# Nanobody edits against a Flavobacterium CheY-like protein

A lysine stood out at this site, its long, positively charged side chain bordering a hydrophobic helical patch. It belonged to the target, a Flavobacterium CheY chemotaxis protein or CheY-like receiver domain. All structures and binding effects described here were predicted, not measured.

Target sequence: MPQKKIYIIDDDPIYKLVTKKLIEKTNLFSHTKEFSNGSEAFEYFESTKDIPEVILLDLEMPEMDGWEFLTEFCSLEKRLHKESTIYIASSSIAIEDKEKAKKYKCVKAFLSKPINLEKLESIAGED

Starting nanobody: EVQLVESGGGLVQPGGSLTLSCAASGFIFILYVMAWYRQAPGKKRELVAGVNDDQVTVYMDSVKGRFTISRDNAKNSVYLQMNSLRAEDTAVYYCAAHEIFENNKRYWGQGTLVTVSS

Co-folded model of the target and the binder:
């Protein structure tokens, strides 16, 4: 099977630089891209139709925050008849955020930051 | 005994240039993303620039085109070339090291003061 594409949506440039390097060192994924906010990511997905199998999504971003992105992306995914697996990455594990996330059908799981080797291996092994 | 030692700060006129240096020791340098942060009086510490072990860089928007981060993996050193300096660049500049595999912030330097004033 071809390896999955994994894209990162996060406003923290250092976190993305570290996480992208870790993804590359694992050799578990075929391709990665990064975006600094939900608006940038949504425009890319809408215009190119390049939908990855895995999205690591940060909830707190300045322009189109993670919740706004989820609303727009789940709608886009439905219109395109495509599927992607969104993992929400958060520095805290608030019960309210987990319950809110369950209402978004395009969301697979809620993961604590930081994303490390173990979490990437788990994501890569899921069907 | 991890050490990050900054140098090169000082007083410079607007439009001037400075080069900051950070000498690292006590850890395996290529396992870290290196960065410069700055903190102006009364403000939060903010990222200025970062560079990974393969020389991939990131910059805050306000310094793009004026500042260049670089690293020398053989000398365990990271540099910040600052050109076209402005008064708003006045801050204490900190060198930082971010571990890749555990993906955690780990070490900070003591800082070097840059003052841009006529």
């Amino acid at each position: 099977m071809p390896q999955k594409k994994i894209y990162i949506i996060d406003d923290d440039p250092i976190y993305k630089l570290v996480t992208k390097k870790l993804i590359e060192k694992t050799n578990l994924f075929s391709h990665t891209k990064e975006f600094s906010n939900g608006s940038e990511a949504f425009e890319y997905f809408e215009s190119t139709k390049d939908i990855p199998e895995v999205i690591l999504l940060d909830l707190e971003m300045p322009e189109m925050d993670g919740w706004e992105f989820l609303t727009e992306f789940c709608s886009l995914e439905k219109r395109l008849h495509k599927e992607s697996t969104i993992y929400i990455a958060s520095s805290s594990i608030a019960i309210e955020d987990k319950e809110k996330a369950k209402k978004y059908k395009c969301v697979k799981a809620f993961l604590s930051k930081p994303i490390n080797l173990e979490k990437l291996e788990s994501i890569a092994g899921e069907d | 005994e991890v050490q990050l030692v900054e140098s090169g700060g000082g007083l410079v006129q607007p439009g001037g240039s400075l080069t900051l240096s950070c000498a690292a020791s006590g850890f395996i340098f290529i396992l870290y993303v290196m960065a410069w942060y700055r903190q102006a009086p009364g403000k939060k510490r903010e990222l200025v620039a970062g560079v990974n072990d393969d020389q991939v860089t990131v910059y805050m928007d306000s310094v793009k085109g004026r500042f260049t981060i670089s690293r020398d993996n053989a000398k365990n050193s990271v540099y910040l070339q600052m050109n076209s300096l402005r008064a708003e660049d006045t801050a204490v500049y900190y060198c930082a090291a971010h571990e890749i595999f555990e993906n955690n912030k780990r070490y900070w330097g003591q800082g070097t003061l840059v003052t841009v004033s006529s």

Numbering ran sequentially along each chain, without an antibody scheme. That lysine, target Lys21, initially formed salt bridges with binder Asp53 and Asp54 in CDR2. The nanobody also covered target Pro13, Ile14, Leu17, Val18 and Leu22, while CDR3 reached target Lys25 and the loop around Pro114.

## Val51Phe, Asp53Tyr, Val56Leu

The CDR2 edits Val51Phe, Asp53Tyr and Val56Leu brought a large predicted loss against the start. Tyrosine removed a charge paired with target Lys21, and both valines grew near target Leu17. Crowding was plausible, but no reliable pose emerged to confirm it.

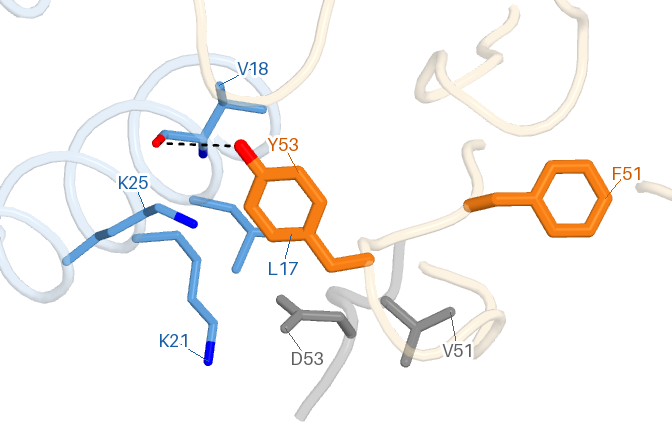
Asp53Tyr and Val51Phe near target Leu17 and Lys21, with old side chains gray, new ones orange and target residues blue. Throughout, dashed lines are the polar contacts of just the one model drawn; some don't hold up in repeat predictions, and the text doesn't count them.

## Glu99Asp, Ile100Val, Asn103Pro

With Glu99Asp, Ile100Val and Asn103Pro in CDR3, the candidate was superior by the score and became the current lead. Binder Val100 still lay against target Lys21 and Leu22, and position 99 remained marginal. Pro103 kept target Val18 and Pro114 but gave up contact with Tyr15 and hydrogen bonds to Thr19 and the Ile115 backbone. Proline may have compensated by stiffening the loop, though no edit was tested alone.

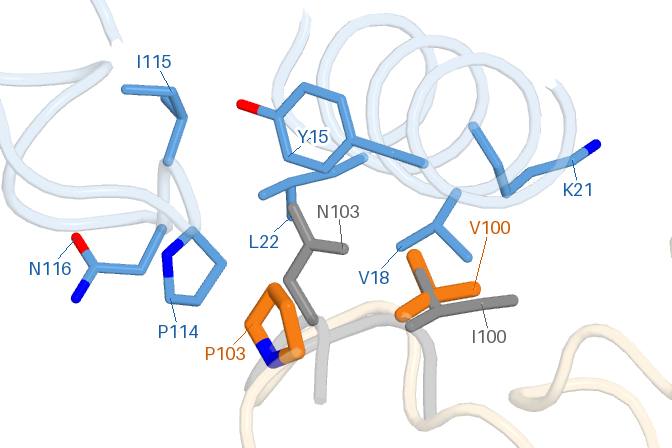
Asn103Pro and Ile100Val beside target Val18, Lys21, Leu22 and Pro114.

## Val33Ile, Asn52Arg, Asp53Tyr, Phe101Tyr

Val33Ile, Asn52Arg, Asp53Tyr and Phe101Tyr together were far inferior by the score. The complex could not be modelled confidently. Adding arginine while removing an aspartate beside target Lys21 may have turned attraction into repulsion.

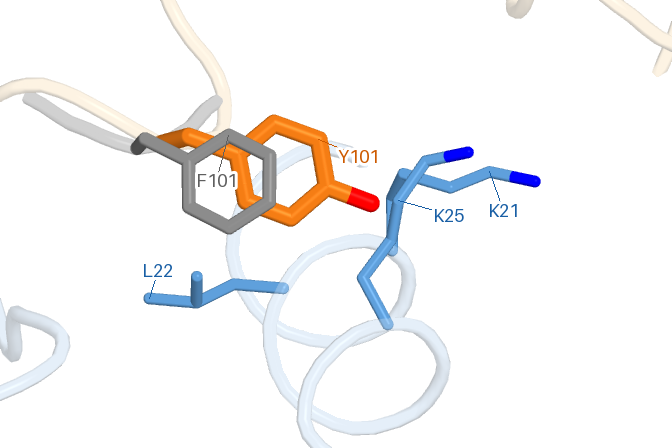
Phe101Tyr, laid onto the earlier pose, near target Leu22 and Lys25.

## Asp53Leu, Pro103Tyr, Asn104Asp

A large predicted loss followed Asp53Leu, Pro103Tyr and Asn104Asp. Binder Leu53 replaced a salt bridge to target Lys21 with nonpolar contact. Tyr103 added target Tyr15, and Asp104 stayed against target Pro114. The lost charge pair, a looser CDR3 or an acid against proline could each have outweighed the extra packing.

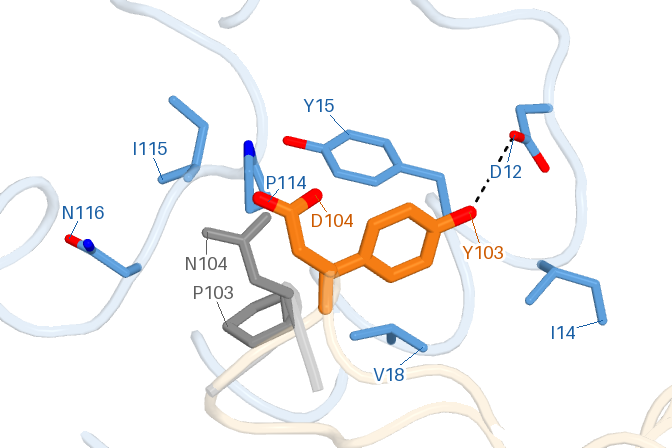
Pro103Tyr and Asn104Asp near target Tyr15, Val18 and Pro114.

## Asn52Ile, Asp54Tyr, Asp99Gly, Asn104Ser

The candidate carrying Asn52Ile, Asp54Tyr, Asp99Gly and Asn104Ser was far inferior by the score. Its placement was uncertain. Tyrosine could not preserve the salt bridge from binder Asp54 to target Lys21, and glycine may have made CDR3 too flexible.

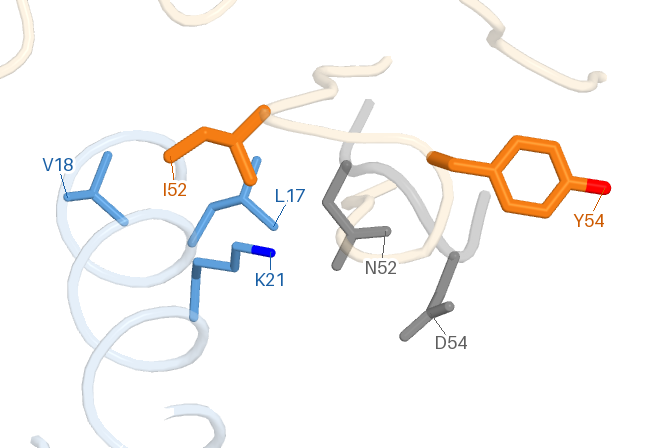
Asn52Ile and Asp54Tyr beside target Leu17, Val18 and Lys21.

## Asp53Arg, His98Trp, Val100Trp, Asn104Tyr

Asp53Arg, His98Trp, Val100Trp and Asn104Tyr produced a large predicted loss, with no dependable pose. Arginine reversed a charge facing target Lys21. The large aromatics may also have overfilled places where smaller residues had met target Ile14, Leu22 and Pro114.

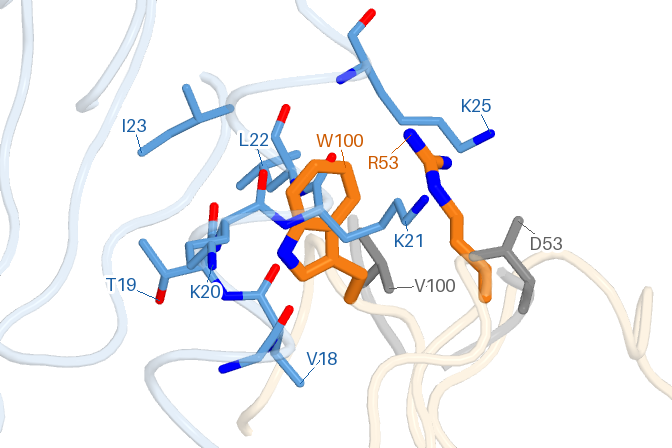
Val100Trp and Asp53Arg, overlaid on the earlier pose, near target Lys21, Leu22 and Lys25.

## Gly50Ile, Asn52Tyr, Val58Phe

Combining Gly50Ile, Asn52Tyr and Val58Phe left the candidate far inferior by the score. All three enlarged CDR2 residues near target Leu17. This face probably had little spare room, although the new contacts could not be established.

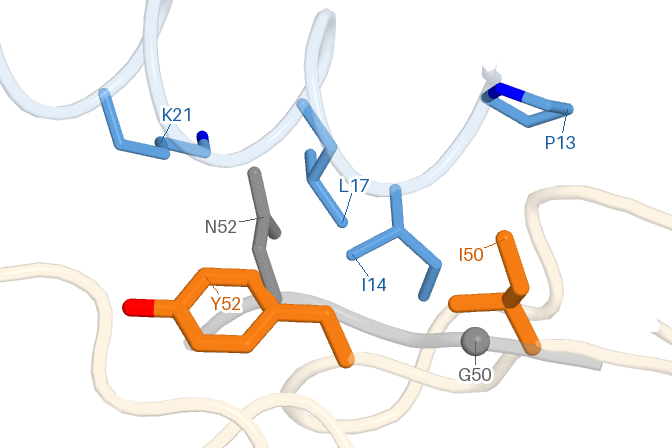
Asn52Tyr and Gly50Ile near target Ile14, Leu17 and Lys21.

## Val33Met, Asp54Glu, Pro103Met, Asn104Trp

For Val33Met, Asp54Glu, Pro103Met and Asn104Trp, the predicted loss was large and the pose unresolved. Glutamate preserved the charge near target Lys21, so added bulk against target Leu17, Val18 and Pro114, or removal of the binder's proline, seemed likelier causes.

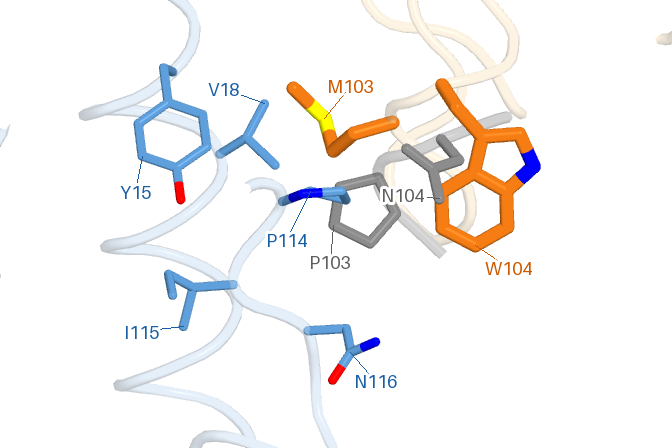
Pro103Met and Asn104Trp beside target Tyr15, Val18 and Pro114.

## Asp54Glu, His98Ile, Phe101Tyr

Asp54Glu, His98Ile and Phe101Tyr gave a predicted loss. Binder Glu54 still paired with target Lys21 near the like-charged Glu24, and Tyr101 retained target Leu22 and Lys25. Ile98 touched target Val18 as well as Ile14. These contacts did not explain the decline.

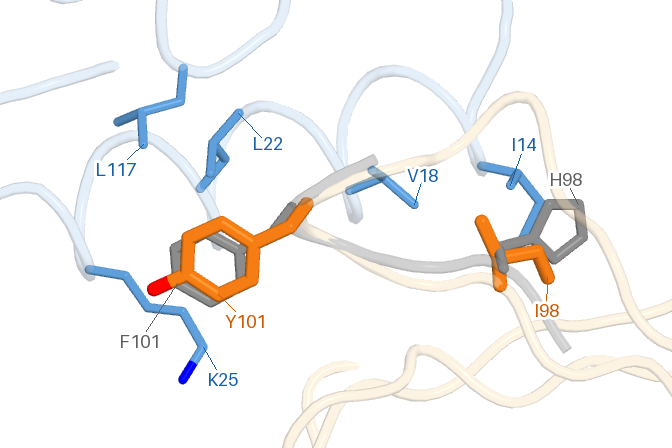
Phe101Tyr and His98Ile near target Ile14, Val18, Leu22 and Lys25.

## Asn52Ala, Phe101Leu, Glu102Asn

Asn52Ala, Phe101Leu and Glu102Asn yielded a predicted gain and entered the current lead. Binder Ala52 kept target Leu17 and Lys21, perhaps suiting their hydrocarbon surfaces better than a polar amide. Leu101 only grazed target Leu22, while Val100 picked up target Lys25. Position 102 had no lasting contact before or after, and binder Asp53 lost its salt bridge. No single edit could be credited.

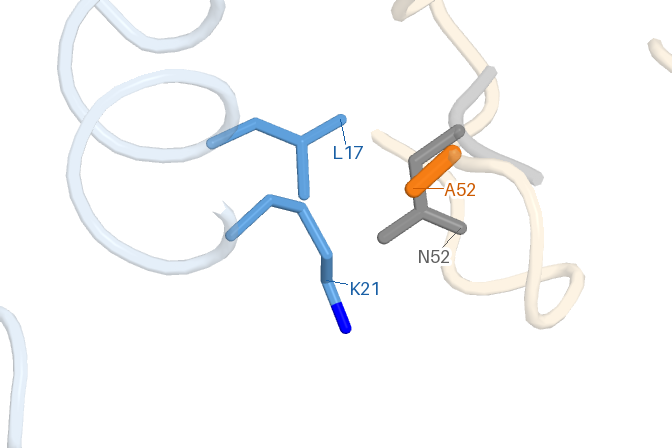
Asn52Ala beside target Leu17 and Lys21.

## Leu31Asp, Val56Thr, Asp99Asn, Asn102Glu

With Leu31Asp, Val56Thr, Asp99Asn and Asn102Glu, the candidate was about level by the score, so the current lead stayed. Binder Thr56 preserved contact with target Leu17, while Asp31 and Glu102 found no stable partner. Asp53 regained its bridge to target Lys21 and Pro103 reached target Asn116, without evident net benefit.

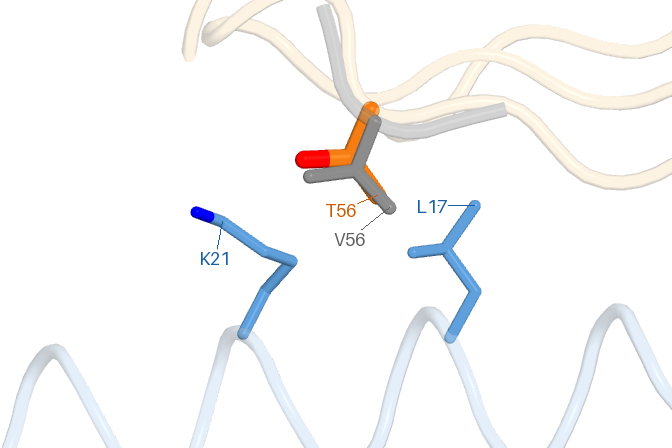
Val56Thr near target Leu17 and Lys21.

## Gly50Ile, Val51Leu, Asp54Met, Pro103Leu

A large predicted loss accompanied Gly50Ile, Val51Leu, Asp54Met and Pro103Leu. No trustworthy pose was found. Methionine removed the current lead's remaining salt bridge to target Lys21, and larger residues at binder positions 50 and 51 may have crowded target Leu17.

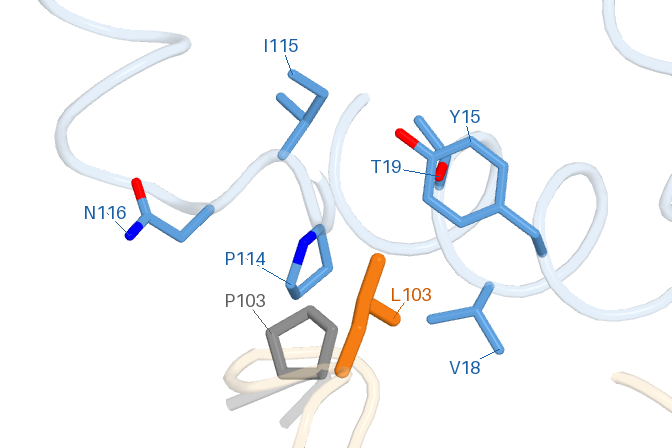
Pro103Leu, placed on the earlier pose, near target Val18, Pro114 and Asn116.

## Leu31Phe, Val58Ser, Val100Leu, Leu101Phe

Leu31Phe, Val58Ser, Val100Leu and Leu101Phe proved inferior by the score. Binder Ser58 only brushed target Pro13 and Leu17, which valine had covered. Leu100 exchanged target Leu22 for Val18, Phe101 settled against that leucine, and Phe31 had no steady partner. Thinner hydrophobic contact at position 58 was one plausible cost.

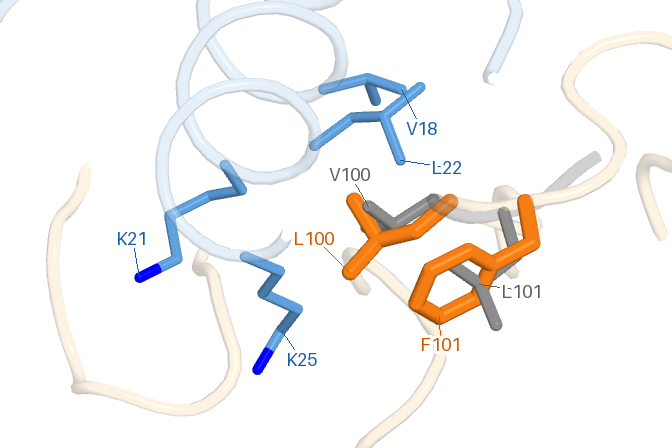
Val100Leu and Leu101Phe beside target Val18, Lys21, Leu22 and Lys25.

## Leu31Asp, Asp53Glu, Val56Thr, Asn104Gly

The candidate with Leu31Asp, Asp53Glu, Val56Thr and Asn104Gly was superior by the score and became the current lead. Asp31 in CDR1 formed a salt bridge with target Lys25, and Glu53 lay against target Lys21. Gly104 largely released target Pro114, while Pro103 gained target Leu22 and Asn116. Leu31Asp and Val56Thr had already appeared in a neutral candidate, suggesting that Asp53Glu or Asn104Gly mattered, though the other accompanying edits also differed.

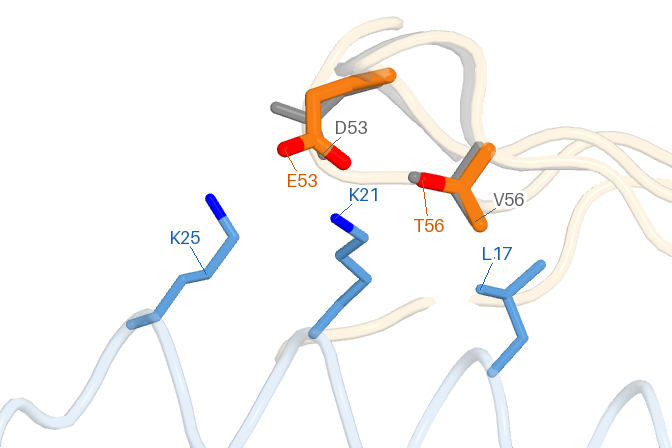
Val56Thr and Asp53Glu near target Leu17, Lys21 and Lys25.

## Asp31Glu, Val51Leu, Val58Gly, Gly104His

Asp31Glu, Val51Leu, Val58Gly and Gly104His led to a large predicted loss. Despite keeping its charge, binder Glu31 lost the bridge to target Lys25. Gly58 surrendered most contact with target Pro13 and Leu17. His104 restored packing against target Pro114, but Pro103 left target Leu22. Any of these missing contacts could have contributed.

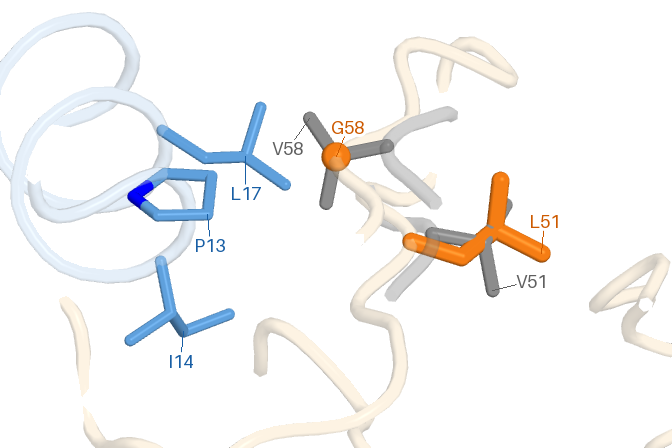
Val58Gly and Val51Leu beside target Pro13, Ile14 and Leu17.

## Val51Thr, Val58Ala, Leu101Asp

Val51Thr, Val58Ala and Leu101Asp were together inferior by the score. Binder Asp101 and Glu53 gained salt bridges to target Lys25 and Lys21, respectively. However, Ala58 lost target Leu17 and Val100 lost target Lys25, suggesting that extra charge pairs did not repay lost packing.

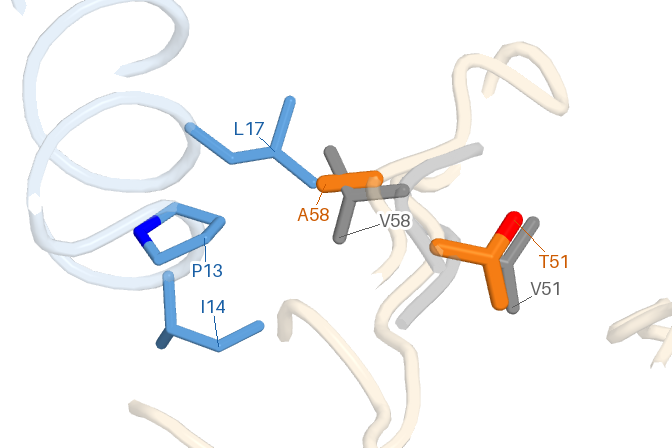
Val58Ala and Val51Thr near target Pro13, Ile14 and Leu17.

## The edits carried forward

The best design came from the Leu31Asp, Asp53Glu, Val56Thr and Asn104Gly candidate, which inherited Asn52Ala, Glu99Asp, Ile100Val, Phe101Leu, Glu102Asn and Asn103Pro. It showed a large predicted gain over the start, with a confidently modelled interface.

Final nanobody: EVQLVESGGGLVQPGGSLTLSCAASGFIFIDYVMAWYRQAPGKKRELVAGVAEDQTTVYMDSVKGRFTISRDNAKNSVYLQMNSLRAEDTAVYYCAAHDVLNPGKRYWGQGTLVTVSS

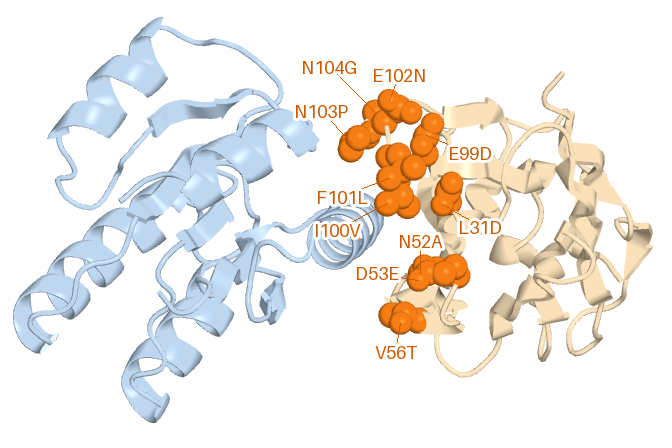
The final complex, with the target pale blue, the binder pale orange and side chains differing from the start as orange spheres.

## What the predictions favored

The predictions favored modest, mostly nonpolar side chains over the target's helical patch. Binder Val33, Leu47, Ala52, Thr56, Val58 and His98 covered target Pro13, Ile14, Leu17 and Val18. Binder Val100 met target Lys21, Leu22 and Lys25, while Pro103 spanned target Leu22 and the Pro114 loop. Acids were favored beside the lysines: binder Asp54 paired with target Lys21, Glu53 rested against it, and Asp31 paired with target Lys25.

The predictions disfavored removing the acid at binder position 53 or 54, placing arginine near target Lys21, enlarging binder positions 50 to 52, and replacing binder Val58 or Pro103. Because edits always came in groups, these preferences remained inferences about each position.